# Exploring a minibinder, mutant by mutant

The target is a DUF1857-domain-containing protein from Diaporthales.

Target sequence: MPPANYVAYTAPINPPSAEPKLSQSQIWALLGRKIRRAEDFVGGAILNTEVISEAKDARGRPVTTRVVTFARDNRRVEEVVTTFYPVKVEFQQPNGSHIANIVSRGPEDELYLTYTFEWVHPGLDDGALAETRVAEESMAQHSVDSTIAAMRAMVADGKWEEAA

Starting binder sequence: MTREEKIELSKKLLEAVEKVIEAHEKGELTDNILAVLDAFVQYFDFGGLGLTIEEEKYEEIFNAYDLEDAKKAKEELEELIKELES

All structures and outcomes here are computed predictions, plausible but untested by experiment.

## Mutant 1

With the starting binder as the current lead, what happens on mutating its asparagine 32 to histidine and aspartate 45 to tryptophan?

Prediction: Modelled binding is greatly reduced, so the lead stays. In binder helix 2, Asn32 normally hydrogen-bonds to the backbone of target Asp125, and Asp45 rests against target Arg72. The mutant cannot be placed reliably, leaving the cause unclear.

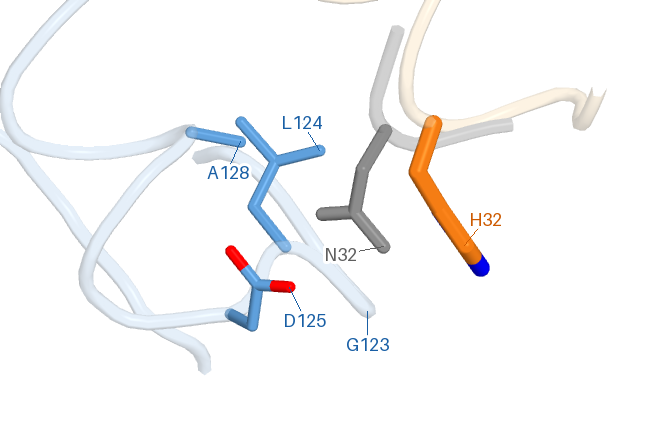
Asparagine 32 (gray) to histidine (orange) is overlaid on the lead's pose near target Leu124 and Asp125 (blue). In every panel, a dashed line is a polar contact in that particular model; the text goes by what most predictions agree on, which may be fewer bonds.

## Mutant 2

What about aspartate 38 to glutamate and aspartate 45 to asparagine?

Prediction: Computed binding is essentially unchanged, and neither mutation is kept. Glu38 preserves the salt bridge to target Arg72, and Asn45 still touches that arginine, suggesting that charge at 45 is dispensable.

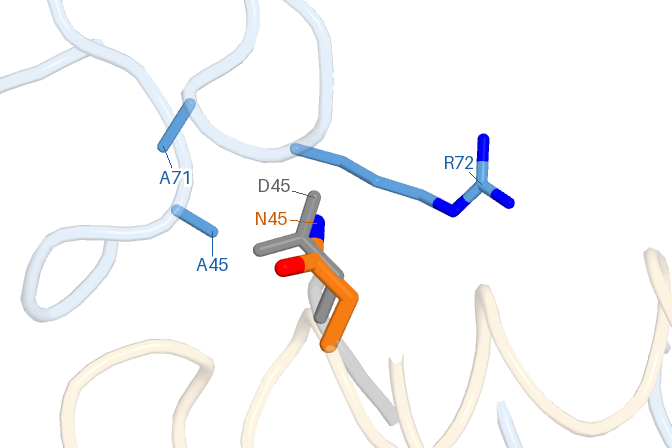
Aspartate 45 to asparagine appears with target Ala45 and Arg72.

## Mutant 3

How do phenylalanine 40 to isoleucine and tyrosine 43 to phenylalanine fare?

Prediction: They sharply reduce predicted binding. In the lead, Phe40 covers target Val134 and Ala135, while Tyr43 meets target Ser138 and Met139. No dependable complex emerges to show which mutation matters.

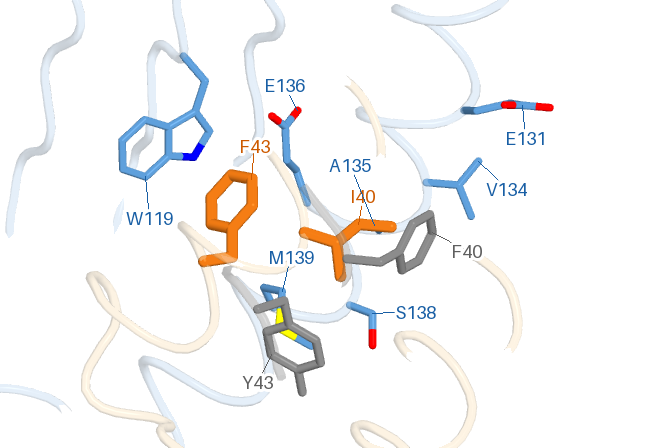
Phenylalanine 40 to isoleucine and tyrosine 43 to phenylalanine appear with target Val134 and Met139.

## Mutant 4

What follows from tyrosine 43 to alanine and leucine 49 to tyrosine?

Prediction: Modelled binding is greatly improved, making this the current lead. Ala43 touches target Ala135 instead of Ser138 and Met139, and binder Asp45 and Phe46 now reach target Ala45. Removing the bulky ring may let helix 2 settle closer. Loop position 49 has no lasting contact either way, though its contribution is not separated.

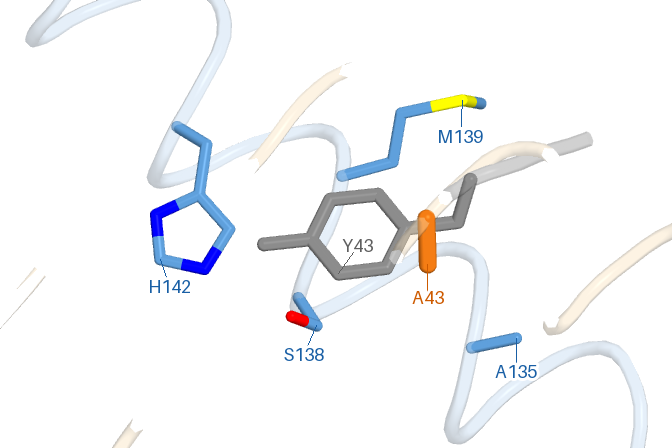
Tyrosine 43 to alanine appears with target Ala135, Ser138 and Met139.

## Mutant 5

What about reverting tyrosine 49 to leucine while mutating phenylalanine 62 to lysine?

Prediction: Expected binding is improved, and both mutations carry forward. Lys62, in helix 3, keeps a backbone hydrogen bond to target Arg72 and adds contact with target Ala71. Binder Tyr65 gains a hydrogen bond to target Arg75. The earlier gain apparently does not require Tyr49.

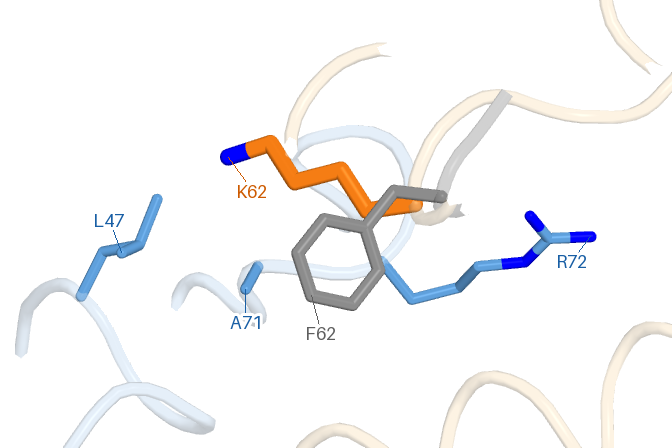
Phenylalanine 62 to lysine appears with target Ala71 and Arg72.

## Mutant 6

How do glutamate 5 to histidine, glutamine 42 to tyrosine and glycine 48 to asparagine fare?

Prediction: Together they reduce computed binding. Tyr42 adds contacts with target Phe70 and Arg75, while positions 5 and 48 remain peripheral. Binder Lys12 loses target Val134, but the contacts offer no clear explanation.

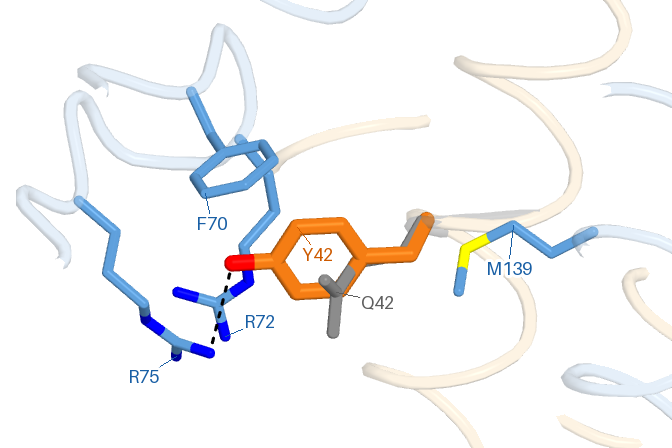
Glutamine 42 to tyrosine appears with target Phe70, Arg72 and Arg75.

## Mutant 7

What happens with asparagine 32 to histidine, glutamine 42 to aspartate and lysine 62 to valine?

Prediction: Modelled binding is strongly reduced. Asp42 forms salt bridges with target Arg72 and Arg75, but binder Asp38 and Tyr65 lose their links to Arg75. His32 trades hydrogen bonding with target Asp125 for the Gly123 backbone, and Val62 loses the backbone bond to target Arg72. These losses may outweigh the new charge pairing.

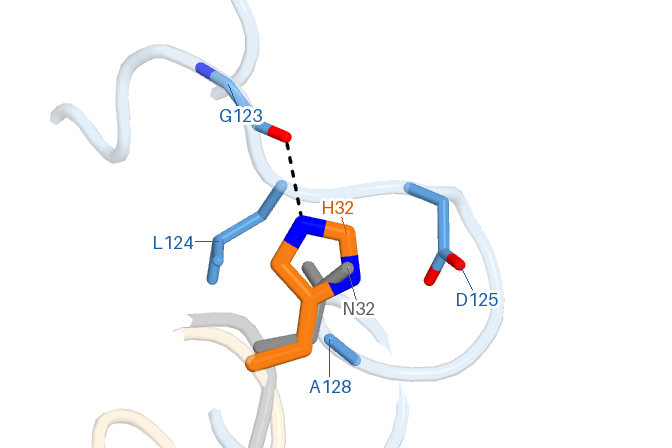
Asparagine 32 to histidine appears with target Gly123 and Asp125.

## Mutant 8

What about asparagine 32 to glutamate and phenylalanine 46 to leucine?

Prediction: The pair greatly reduces expected binding. Glu32 replaces hydrogen bonds to target Asp125 with a nearby like charge, probably causing repulsion. The smaller Leu46 keeps target Ala45 and Met139 but loses Val42 and Phe70, covering less of this hydrophobic patch.

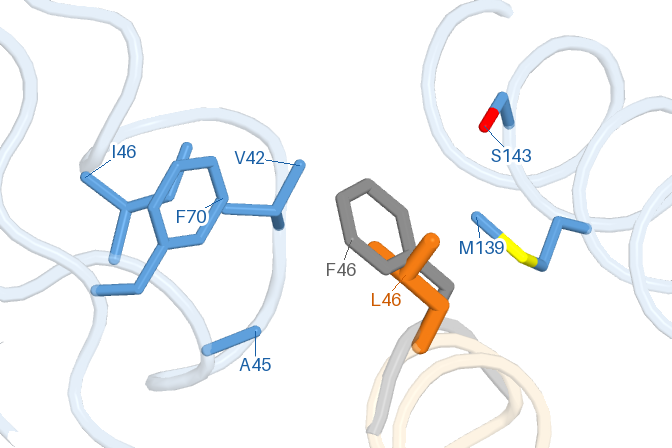
Phenylalanine 46 to leucine appears with target Val42, Phe70 and Met139.

## Mutant 9

What follows from phenylalanine 40 to isoleucine, alanine 43 to methionine and phenylalanine 46 to tryptophan?

Prediction: Computed binding is severely reduced, with no trustworthy placement. The original residues meet a nonpolar surface including target Val134, Ala135 and Met139. Larger side chains at 43 and 46 might crowd it.

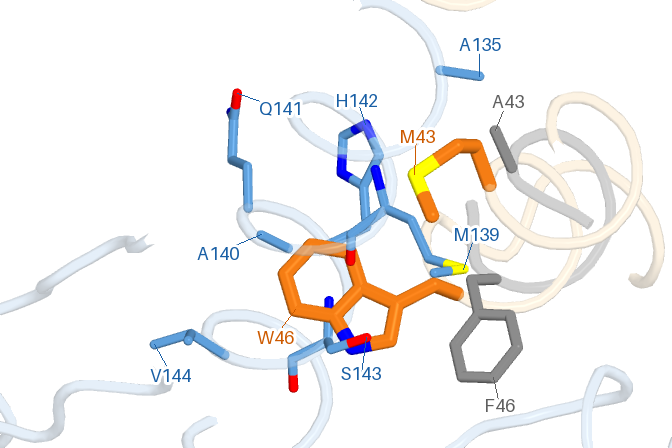
Alanine 43 to methionine and phenylalanine 46 to tryptophan are overlaid on the lead's pose near target Ala135 and Met139.

## Mutant 10

How do leucine 9 to tyrosine, lysine 19 to alanine and phenylalanine 46 to isoleucine fare?

Prediction: They greatly reduce modelled binding. In helix 1, Tyr9 leans on target Ser138, but Ala19 forfeits the salt bridge to target Glu131. Ile46 touches target Met139 and His142 while losing Val42, Ala45 and Phe70. Either loss could matter.

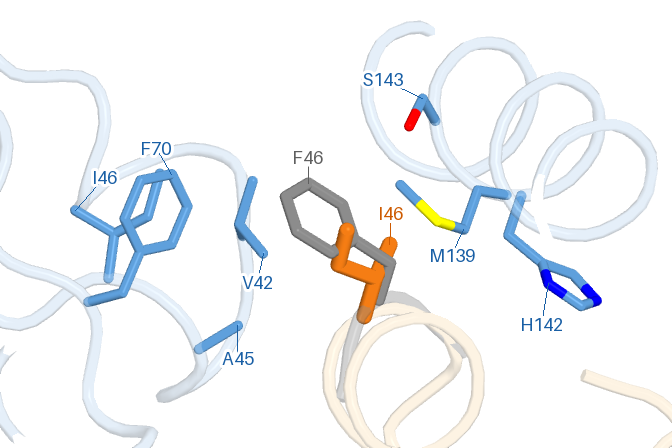
Phenylalanine 46 to isoleucine appears with target Phe70, Met139 and His142.

## Mutant 11

What about lysine 19 to leucine, asparagine 32 to histidine and alanine 35 to valine?

Prediction: Expected binding is sharply reduced, and the complex's geometry is uncertain. Leucine cannot replace Lys19's charge pairing with target Glu131, while His32 and Val35 add bulk near target Leu124 that may fit poorly.

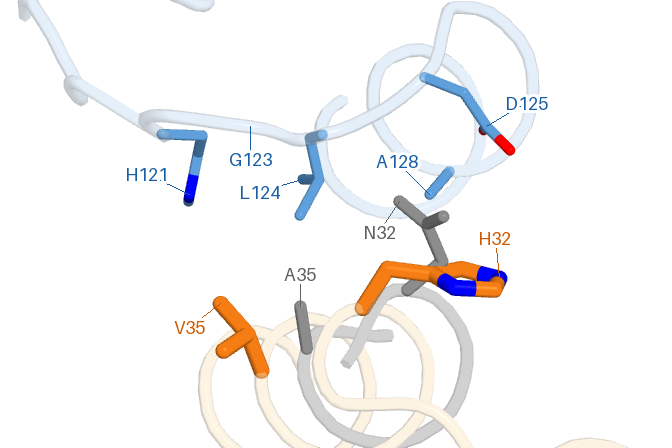
Asparagine 32 to histidine and alanine 35 to valine are overlaid on the lead's pose near target Leu124 and Asp125.

## Mutant 12

What happens with alanine 35 to glutamine and alanine 64 to leucine?

Prediction: Computed binding is greatly reduced. Gln35 still meets target Leu124, and position 64 still only grazes target Arg72. However, binder Asn32 loses its hydrogen bond to target Asp125's side chain, as does binder Tyr65 to target Arg75. Added bulk may disturb these neighbours.

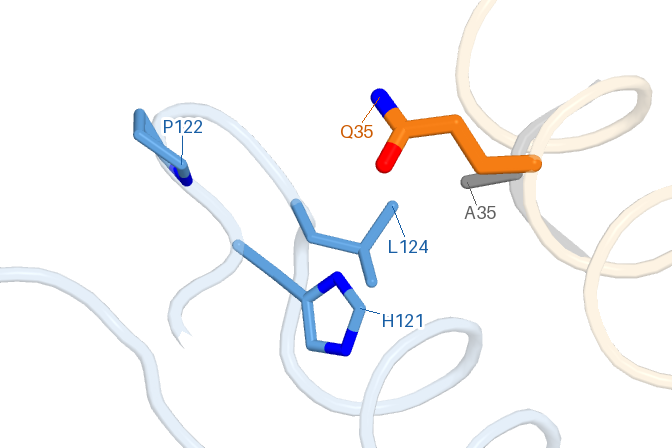
Alanine 35 to glutamine appears with target Pro122 and Leu124.

## Mutant 13

How do glutamine 42 to methionine, glutamate 60 to asparagine and aspartate 69 to histidine fare?

Prediction: They improve modelled binding, and this becomes the current lead. Flexible, nonpolar Met42 keeps target Arg72 and also reaches Trp119 and Met139. Binder Asp45 and Lys62 now hydrogen-bond to the backbones of target Arg72 and Asp73, respectively. Positions 60 and 69 lack persistent contacts, so Met42 is a plausible but unproven cause.

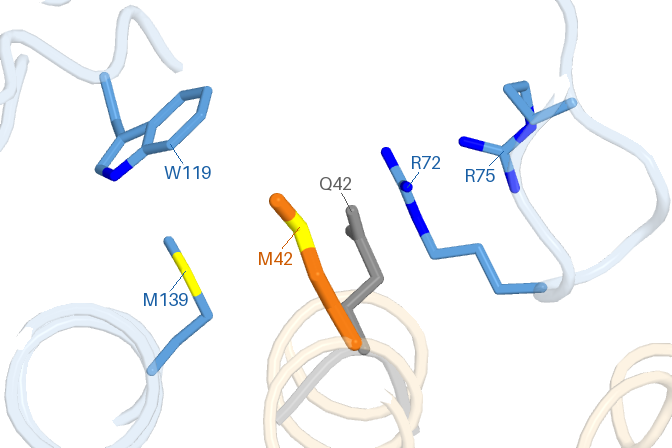
Glutamine 42 to methionine appears with target Arg72, Trp119 and Met139.

## Mutant 14

What about leucine 9 to threonine and tyrosine 58 to serine?

Prediction: Expected binding is reduced. Both original residues only brush the target, so the effect may be indirect: binder Asp45 and Lys62 lose their bonds to the target backbone.

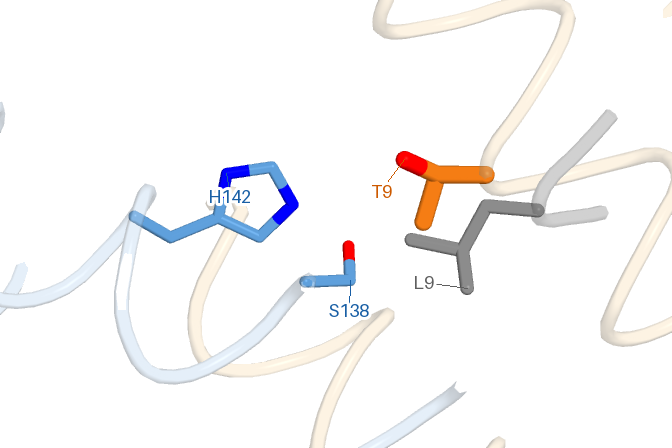
Leucine 9 to threonine appears with target Ser138 and His142.

## Mutant 15

What follows from lysine 12 to isoleucine and aspartate 38 to serine?

Prediction: Computed binding is strongly reduced. Ile12 loses contact with target Val134, and short, neutral Ser38 gives up salt bridges to target Arg72 and Arg75. That positive patch probably favors an acidic partner.

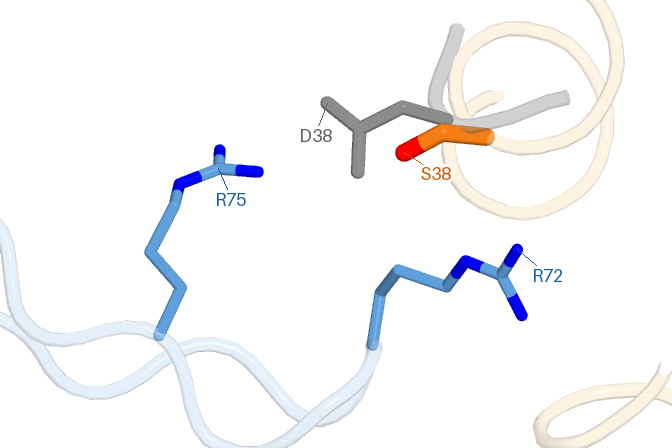
Aspartate 38 to serine appears with target Arg72 and Arg75.

## Mutant 16

What happens with alanine 35 to leucine, methionine 42 to glutamate and lysine 62 to asparagine?

Prediction: This combination reduces modelled binding. Glu42 pairs with target Arg75 but loses Trp119, and Asn62 bonds to target Arg72 instead of Asp73. Leu35 retains target Leu124, while binder Asn32 again loses a hydrogen bond to target Asp125, echoing mutant 12.

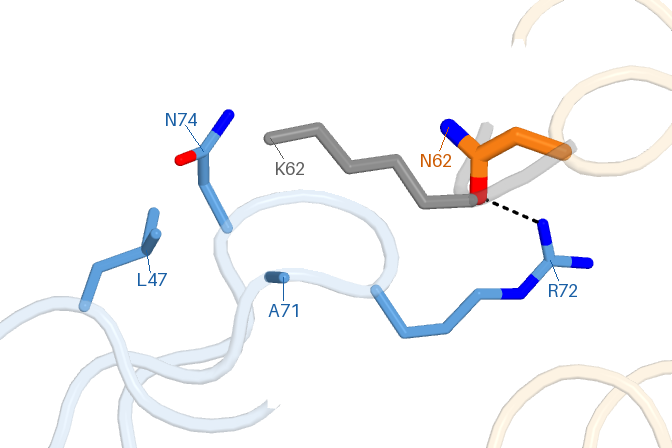
Lysine 62 to asparagine appears with target Ala71 and Arg72.

## Mutant 17

How do leucine 9 to glutamate and lysine 62 to phenylalanine fare?

Prediction: Expected binding is reduced. Although Glu9 gains a hydrogen bond to target Ser138, Phe62 exchanges target Ala71 and Asp73 for Arg72. Like mutant 5, this suggests that lysine suits position 62.

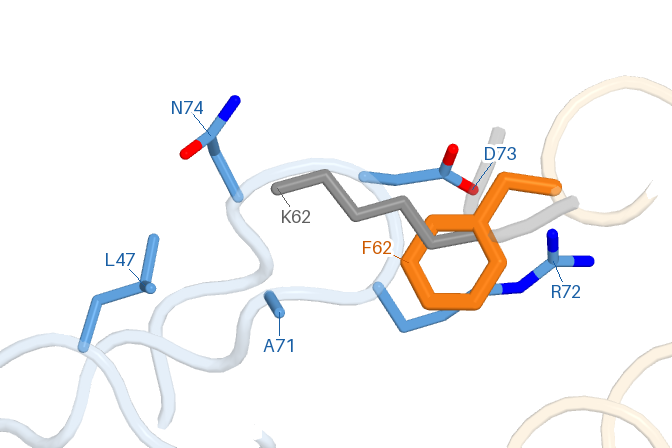
Lysine 62 to phenylalanine appears with target Ala71, Arg72 and Asp73.

## Mutant 18

What about aspartate 45 to asparagine, leucine 51 to lysine and glutamate 76 to valine?

Prediction: Computed binding is about unchanged, so the lead stays. Asn45 keeps target Ala45 but loses its bond to the Arg72 backbone, Lys51 loosens contact with target Gly43, and position 76 stays off the interface. New contacts, including binder Met42 with target Phe70, may compensate.

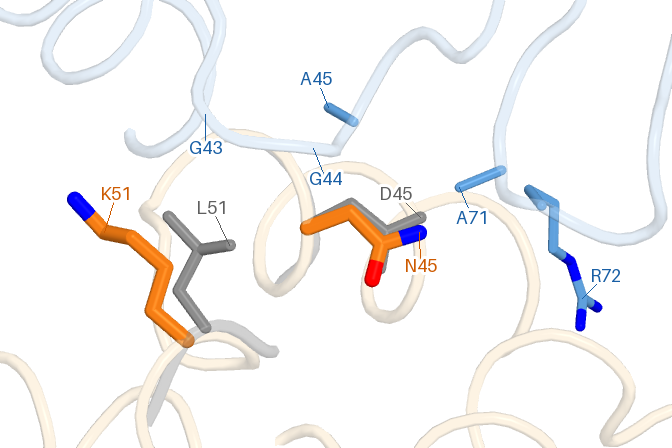
Aspartate 45 to asparagine and leucine 51 to lysine appear with target Gly43, Ala45 and Arg72.

## What the predictions favor

Mutant 13 is best overall, with predicted binding greatly improved over the start. It differs by Met42, Ala43, Asn60, Lys62 and His69.

Final binder sequence: MTREEKIELSKKLLEAVEKVIEAHEKGELTDNILAVLDAFVMAFDFGGLGLTIEEEKYENIKNAYDLEHAKKAKEELEELIKELES

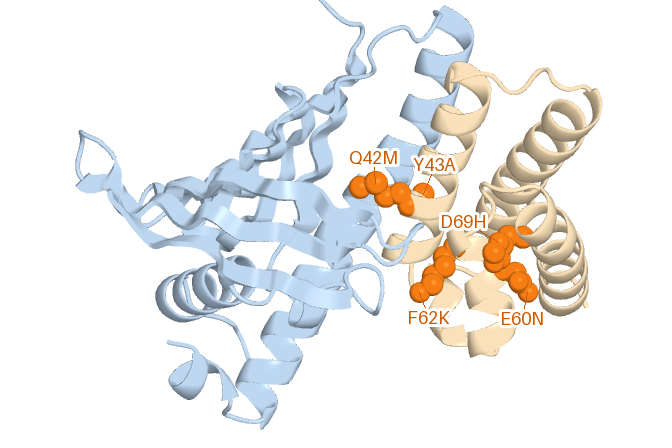
The final complex shows the target in pale blue, the binder in pale orange and side chains differing from the start as orange spheres.

Because mutations come in groups, individual preferences are inferences. The predictions favor an interface carried by helix 2, with a closely fitted nonpolar centre: Phe40 against target Val134 and Ala135, small Ala43 beside target Ala135, Met42 reaching target Trp119, and Phe46 spanning target Val42, Phe70 and Met139.

Around that centre, they favor an acid at 38 for target Arg72 and Arg75, Asn32 for hydrogen bonding to target Asp125, Lys19 opposite target Glu131, and Lys62 along target Ala71 and Asp73. Position 45 accepts aspartate or asparagine.

They disfavor bulk at 35 or 43, histidine or glutamate at 32, replacing Phe46 with leucine or isoleucine, and adding salt bridges at the cost of existing packing and hydrogen bonds.